# A minibinder against a bacterial MoaD/ThiS family protein

The starting design is a 75-residue minibinder that rests its second and third helices against the strands and loops of its target, a bacterial MoaD/ThiS family protein.

Target sequence: MMARVEVQLPSVFTPIVAGRLAFALEAESLRAAWQALRRERPEVGLHLFDENGELRRHVLCFHNDRNSRWLQGGDAPLRDGDTLLFMQAVSGG

Starting design: PSEEDEPISEEDEEFIREMKESLERALRGELSAAEIREVFEREVTEAIRSDNRRVMRILDPYMAEMIRIMRRNAQ

Computed backbone of the complex, before any changes:
Amino acid sequence: MMARVEVQLPSVFTPIVAGRLAFALEAESLRAAWQALRRERPEVGLHLFDENGELRRHVLCFHNDRNSRWLQGGDAPLRDGDTLLFMQAVSGG
Amino acid sequence: PSEEDEPISEEDEEFIREMKESLERALRGELSAAEIREVFEREVTEAIRSDNRRVMRILDPYMAEMIRIMRRNAQ
């Protein structure tokens, strides 16, 4: 089932997204949301995901209050009103 | 080696302590929603840079609770 969720980006993305650090996204599952983000916002997705569509090593994604790296099976269904909060450590440069 | 054997530096211990303190302040109502988000982002960035899985697991319940507070305040 498609769910409408809110993507929230860390402040380091401000110049990339012209200050629009939060926006809606529709997807059925956490991993489908990652693919939709890569497809619909490639300028954001390039910084969050590797060439295989997995989170980069220095990126976290919280589905609501849960760190996605600890999810059994590596995926989860989404529900309307869920949030996907991304955090990233940026190396200099 | 397992996550239990991964060493924790003095620097790691300090920012674990800082996140615990930040959560305590948030629970006492001493931080606004904007301040909680700003502190969370800064401290999580430090945790990511440490690149230590044991530290991240220790911080996980604190991060979850801070997020729950932020989500409650947004509704």
């Amino acid at each position: 089932m498609m769910a409408r969720v809110e993507v929230q980006l860390p402040s380091v993305f401000t110049p990339i997204v012209a200050g629009r650090l939060a926006f809606a996204l529709e997807a059925e599952s956490l991993r489908a949301a990652w693919q939709a983000l890569r497809r619909e916002r490639p300028e954001v997705g390039l910084h969050l995901f590797d060439e295989n569509g997995e989170l980069r090593r220095h990126v976290l994604c919280f589905h609501n209050d849960r760190n996605s790296r600890w999810l059994q099976g590596g995926d989860a269904p989404l529900r309307d009103g869920d949030t996907l909060l991304f955090m990233q450590a940026v190396s200099g440069g | 080696p397992s996550e239990e054997d991964e060493p924790i530096s003095e620097e790691d211990e300090e920012f674990i302590r800082e996140m615990k303190e930040s959560l305590e302040r948030a629970l006492r109502g001493e931080l606004s929603a904007a301040e909680i988000r700003e502190v969370f982002e800064r401290e999580v960035t430090e945790a990511i840079r440490s690149d230590n899985r044991r530290v991240m697991r220790i911080l996980d319940p604190y991060m979850a609770e801070m997020i729950r507070i932020m989500r409650r305040n947004a509704q």

The binder's F40, V44, I48, M56, M63 and I67 cover a hydrophobic patch formed by target L60, F62, L85 and M87, with polar contacts around the rim. All structures and effects on binding here are computed estimates, not measurements.

Each step mutates the current lead, meaning the best design so far. Residues belong to the binder unless marked as the target's.

## The hydrophobic patch and its rim

Step 1. Is R37Q with I67F predicted to raise, lower or preserve binding?

Result: The pair lowers predicted binding. R37 in helix 2 hydrogen-bonds to the backbone of target L9, whereas Q37 only grazes target S11. I67 in helix 3 lies against target F62, D65 and L85, whereas F67 meets target Q8 and L85. The whole binder shifts, and neither mutation can be blamed alone.

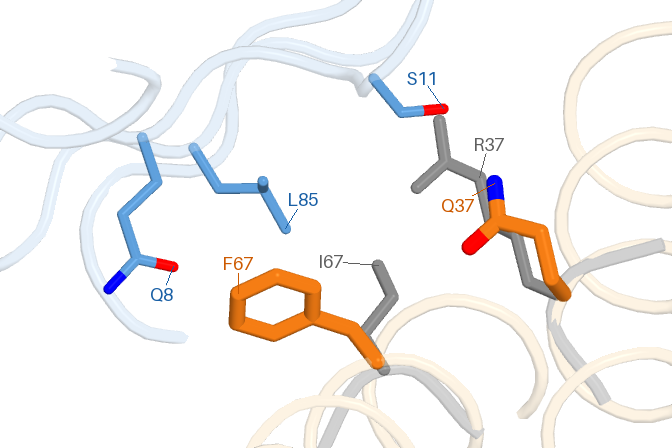
R37Q and I67F near target Q8, S11 and L85, with the old binder overlaid on the new pose (old side chains gray, new orange, target blue). These views use one predicted model apiece and draw its polar contacts as dashes; the description keeps to bonds found in a majority of the models.

Step 2. Should we expect D51E to improve or worsen binding?

Result: It worsens predicted binding. This residue, in the loop between the two contacting helices, keeps its salt bridge to target R57 and adds a hydrogen bond to target H58. Far away, R71 loses its bond to the backbone of target G81. The local contacts do not explain the decline.

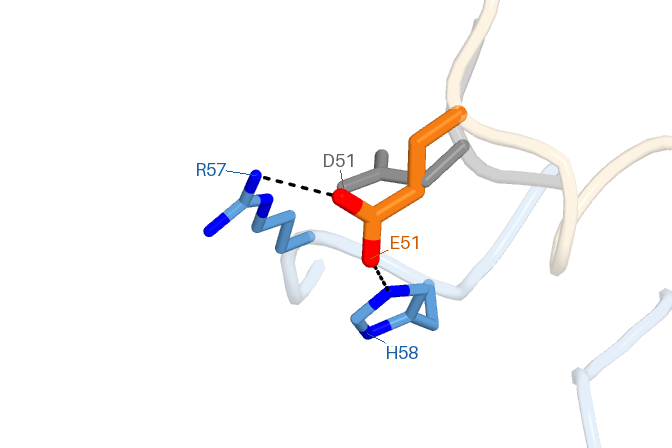
D51E beside target R57 and H58.

Step 3. Is M63L predicted to be deleterious, neutral or advantageous?

Result: Strongly deleterious to modelled binding. Both side chains reach from helix 3 to target F62, but other packing is lost, including I48 against target M87 and R68 against target D65. Branched leucine may seat the helices less well than flexible methionine.

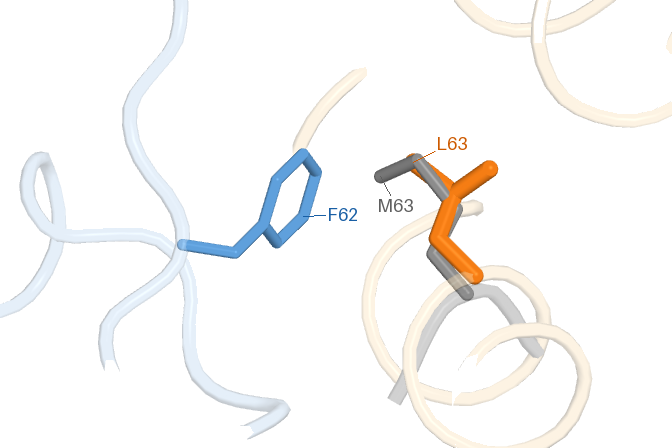
M63L beside target F62.

Step 4. Is R49Q likely to strengthen binding?

Result: No, it is predicted to be about neutral, and the current lead stays. At the end of helix 2, a hydrogen bond to the backbone of target V90 gives way to contact with target A89, apparently an even trade.

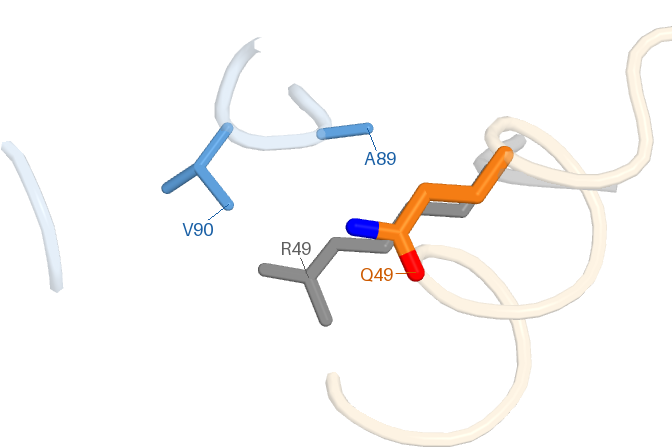
R49Q near target A89 and V90.

## Around target L60 and W70

Step 5. Is predicted binding gained or reduced with M56P?

Result: Greatly reduced in the prediction. M56 nestles against target L60 and W70, while the mutant cannot be placed reliably on the target. Proline lacks both methionine's reach and a backbone NH, so it may remove packing and disturb helix 3.

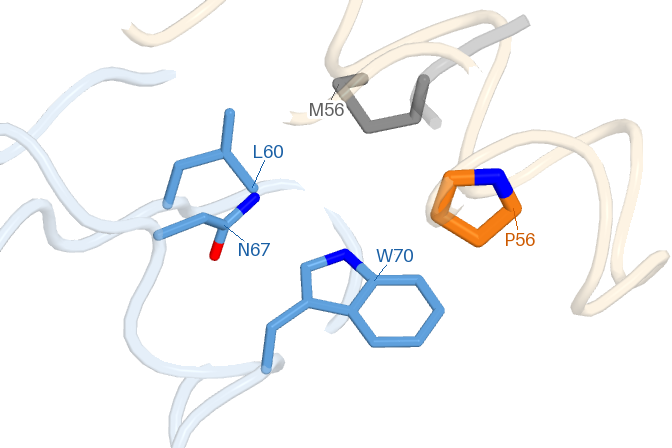
M56P with target L60, N67 and W70.

Step 6. How is V44Y with D60T expected to change binding?

Result: It severely erodes modelled binding. V44 in helix 2 touches target M87, and D60 in helix 3 hydrogen-bonds to target W70. The mutant's placement is too uncertain to assign contacts. Tyrosine may crowd the patch, or threonine may fall short of the tryptophan, but their effects are not separated.

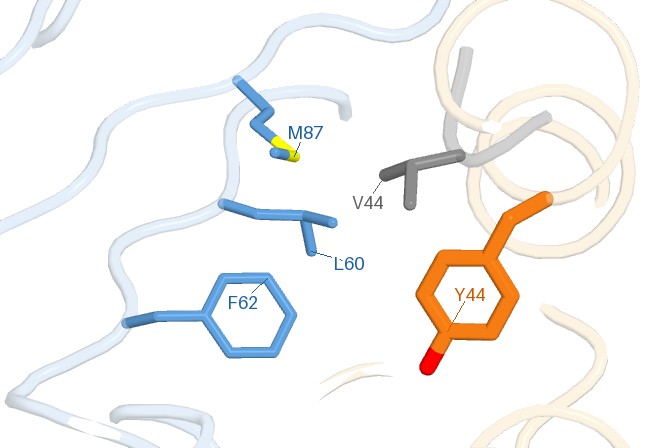
V44Y with target L60, F62 and M87.

## The target's tail and the binder's N-terminus

Step 7. Does T45S raise, lower or preserve predicted binding?

Result: It raises predicted binding, and this design becomes the current lead. T45 in helix 2 leans on target A89, whereas S45 hydrogen-bonds to the backbone of target V90. Dropping the methyl group may help the hydroxyl approach the target's tail, at the apparently acceptable cost of I48's contact with target M87.

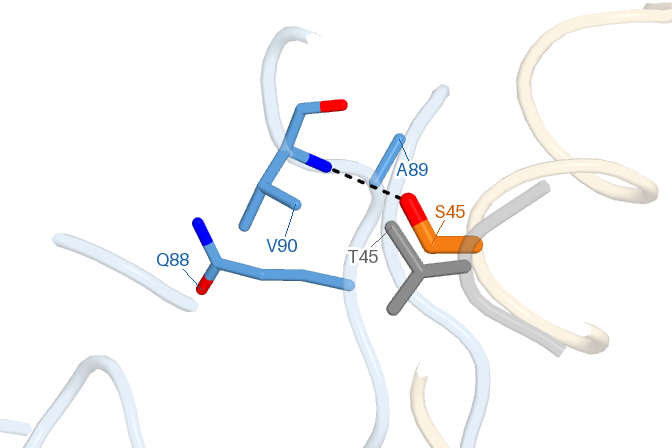
T45S beside target Q88, A89 and V90.

Step 8. Would you expect E3D to improve or worsen binding?

Result: Neither; it looks neutral in the prediction and is not kept. Position 3 lies in the N-terminal loop, where neither acidic side chain makes lasting contact with the target.

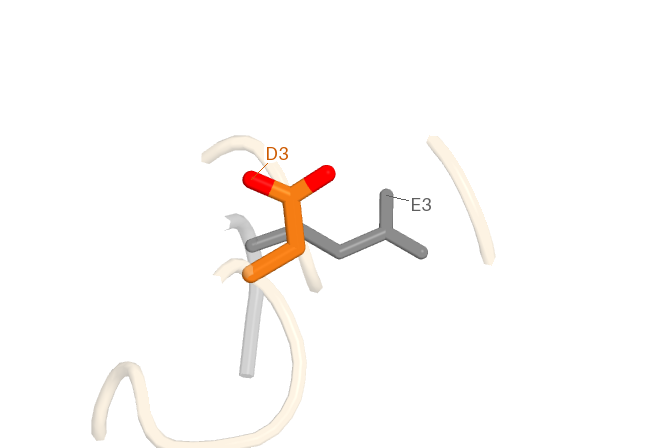
E3D, with no target residue close enough to draw.

## The edges at target L9 and D65

Step 9. Is R37L predicted to be deleterious, neutral or advantageous?

Result: Deleterious to computed binding. Leucine cannot make arginine's hydrogen bond to the backbone of target L9, and it only brushes target Q8, L85 and M87. Among other rearrangements, F40 gains contact with target L85 and M56 leaves target W70. Loose hydrophobic contact seems a poor substitute for the polar anchor.

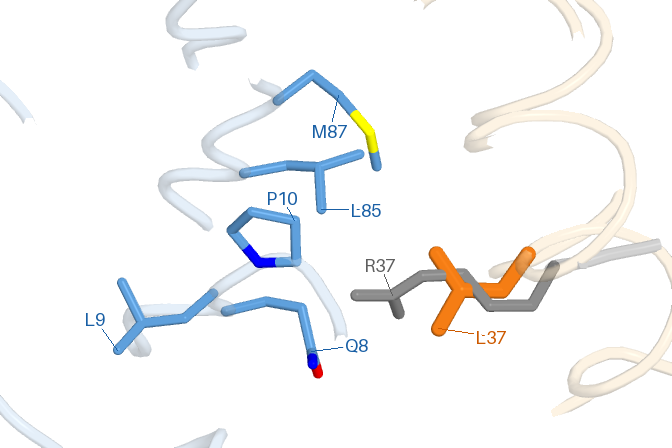
R37L among target Q8, L9, P10, L85 and M87.

Step 10. Is R37L with A64S likely to strengthen binding?

Result: No, it is predicted to weaken it. L37 rests on target Q8, again without the bond to target L9. In helix 3, S64 keeps alanine's contact with target D65 and adds a hydrogen bond to its backbone. Since R37L also does worse alone, it is the likelier cause.

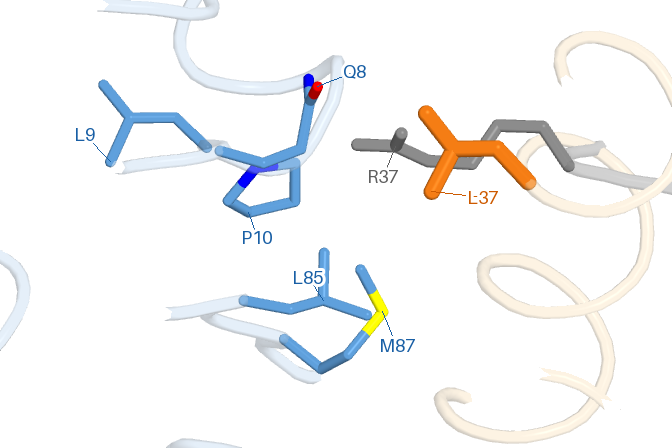
R37L in the double mutant, near target Q8, L9, P10, L85 and M87.

Step 11. Is predicted binding gained or reduced with F15L and A64S?

Result: Predicted binding is gained, and both mutations join T45S in the current lead. Position 15 in helix 1 makes no stable target contact before or after. S64 again adds its hydrogen bond to the backbone of target D65. That bond is a plausible explanation, but neither mutation is tried alone, and F15L could act through the binder's fold.

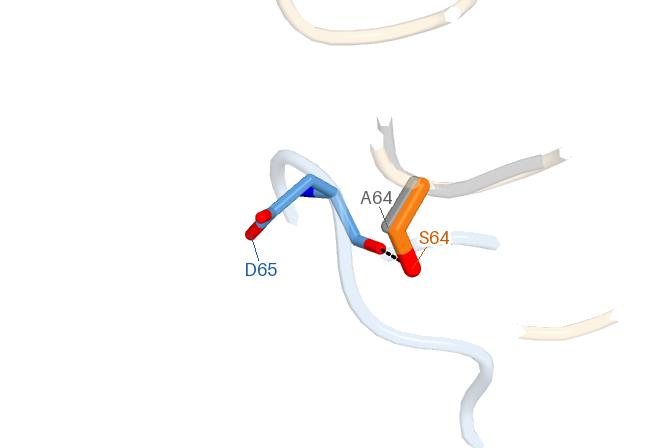
A64S beside target D65.

## Helix 3 against target W70

Step 12. How is M56W with D60E expected to change binding?

Result: It sharply erodes predicted binding. W56 keeps methionine's contact with target L60 but not with target W70, and E60 loses aspartate's hydrogen bond to that tryptophan. R37's bond to target L9 and D51's salt bridge to target R57 also disappear. One or both larger side chains may fit poorly here.

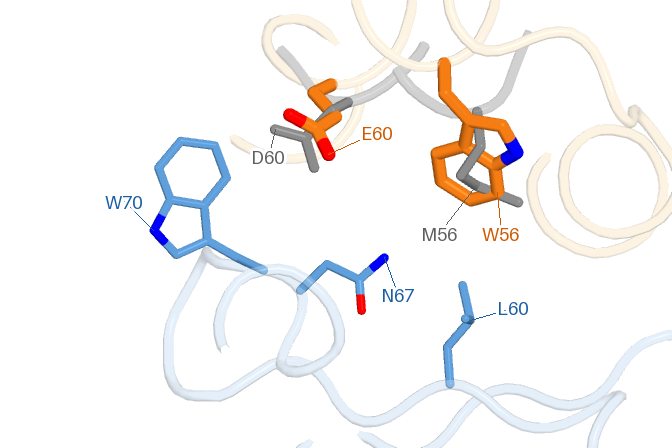
M56W and D60E near target L60, N67 and W70.

## Along helix 2

Step 13. Is E41I predicted to raise, lower or preserve binding?

Result: It lowers modelled binding. E41 lies against target P10 and M87 and hydrogen-bonds to both the backbone and side chain of target S11. Nonpolar isoleucine merely skims target M87 and V90. I48 regains target M87, but R37 loses target L9 and F40 loses target F62.

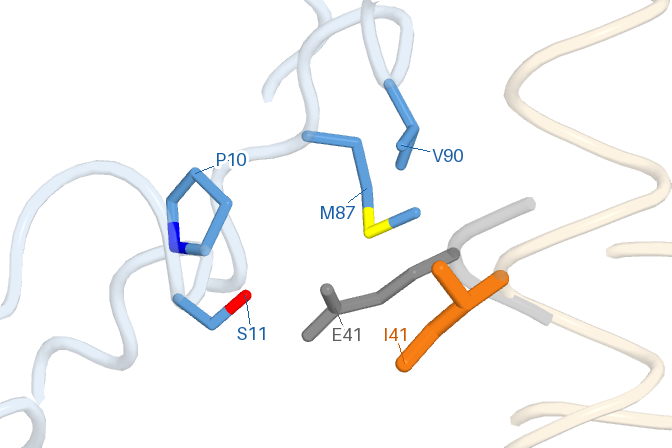
E41I with target P10, S11, M87 and V90.

Step 14. Should F40V with R49L be expected to improve or worsen binding?

Result: It worsens predicted binding. F40 spans target F62 and M87, while the smaller valine reaches only the methionine. L49 trades the bond to target V90 for contact with target A89. Packing is also lost at M56 and S64. A similar trade at position 49 is neutral in step 4, so suspicion falls on F40V, though it is not isolated.

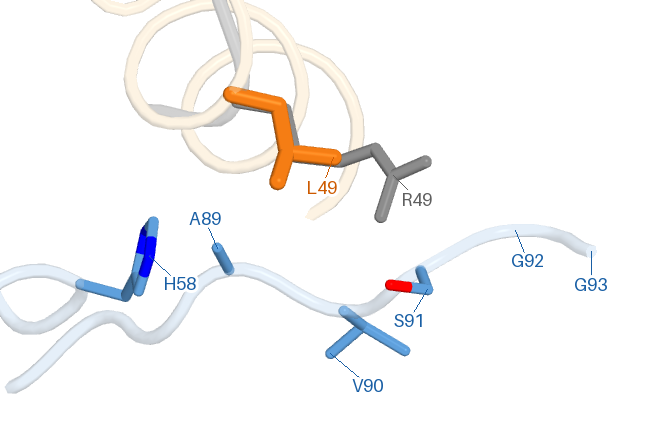
R49L near target H58 and the target's tail, A89 to G93.

Step 15. Is E41Y predicted to be deleterious, neutral or advantageous?

Result: Deleterious to predicted binding. Tyrosine retains contact with target M87 but gives up target P10 and the hydrogen bonds to target S11. R37 and F40 lose the same contacts as with E41I, suggesting that glutamate helps hold this part of the helix in place.

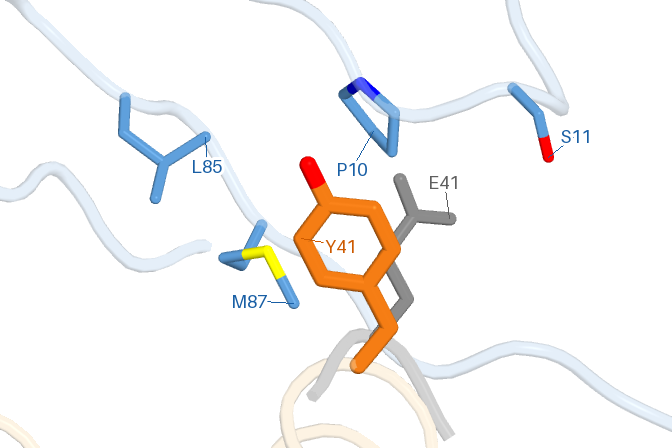
E41Y with target P10, S11, L85 and M87.

Step 16. Is R49S likely to strengthen binding?

Result: No, it is computed to be roughly neutral and is not kept. Serine loses arginine's bond to the backbone of target V90 and scarcely reaches target A89. As with R49Q, that bond appears dispensable.

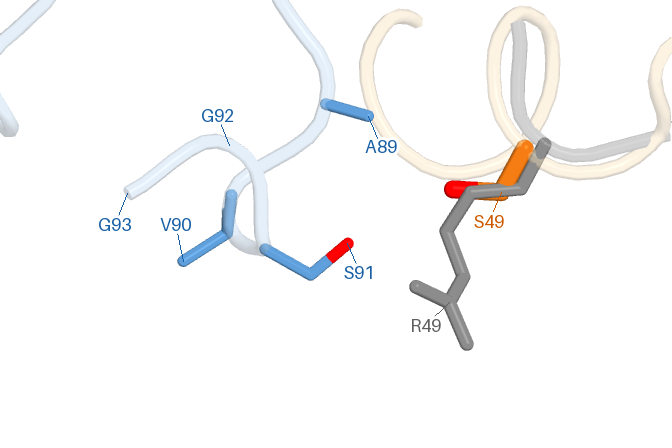
R49S beside the target's tail, A89 to G93.

## The whole interface

The best design is the one from step 11, carrying F15L, T45S and A64S. It is predicted to bind far better than the start, and its interface is modelled with confidence.

Final design: PSEEDEPISEEDEELIREMKESLERALRGELSAAEIREVFEREVSEAIRSDNRRVMRILDPYMSEMIRIMRRNAQ

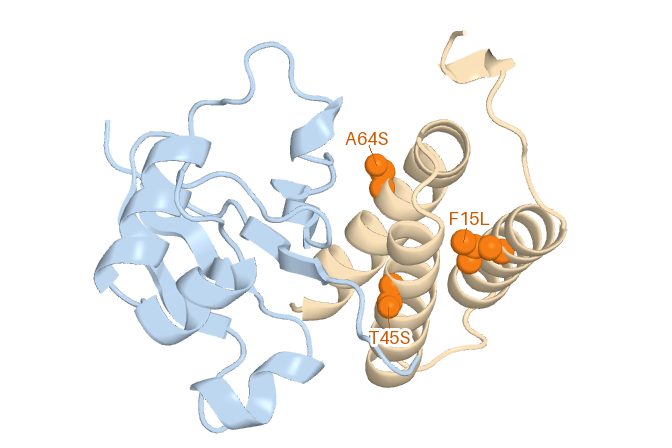
The final complex, with the target pale blue, the binder pale orange, and the F15L, T45S and A64S side chains as orange spheres.

The predictions favor a hydrophobic center of F40, V44, I48, M56, M63 and I67 over the target's strands. Shape appears to matter as well as hydrophobicity, since even leucine in place of M63 fares far worse.

Around that center, they favor specific polar partners: R37 for the backbone of target L9, E41 for target S11, and aspartate over glutamate at 51 for target R57. Serine suits position 45, and possibly 64, where a small hydroxyl can reach the backbone of a target loop. The best design also retains D60 against target W70, R68 against target D65, and R71 against target N64 and T83, though none is varied alone. Position 49 tolerates glutamine or serine, and position 3 tolerates aspartate.

The predictions argue against proline at 56 and against hydrophobic replacements at 37 or 41. Bulkier aromatics at 44, 56 or 67 and a smaller side chain at 40 also look unpromising, although that evidence comes only from paired mutations.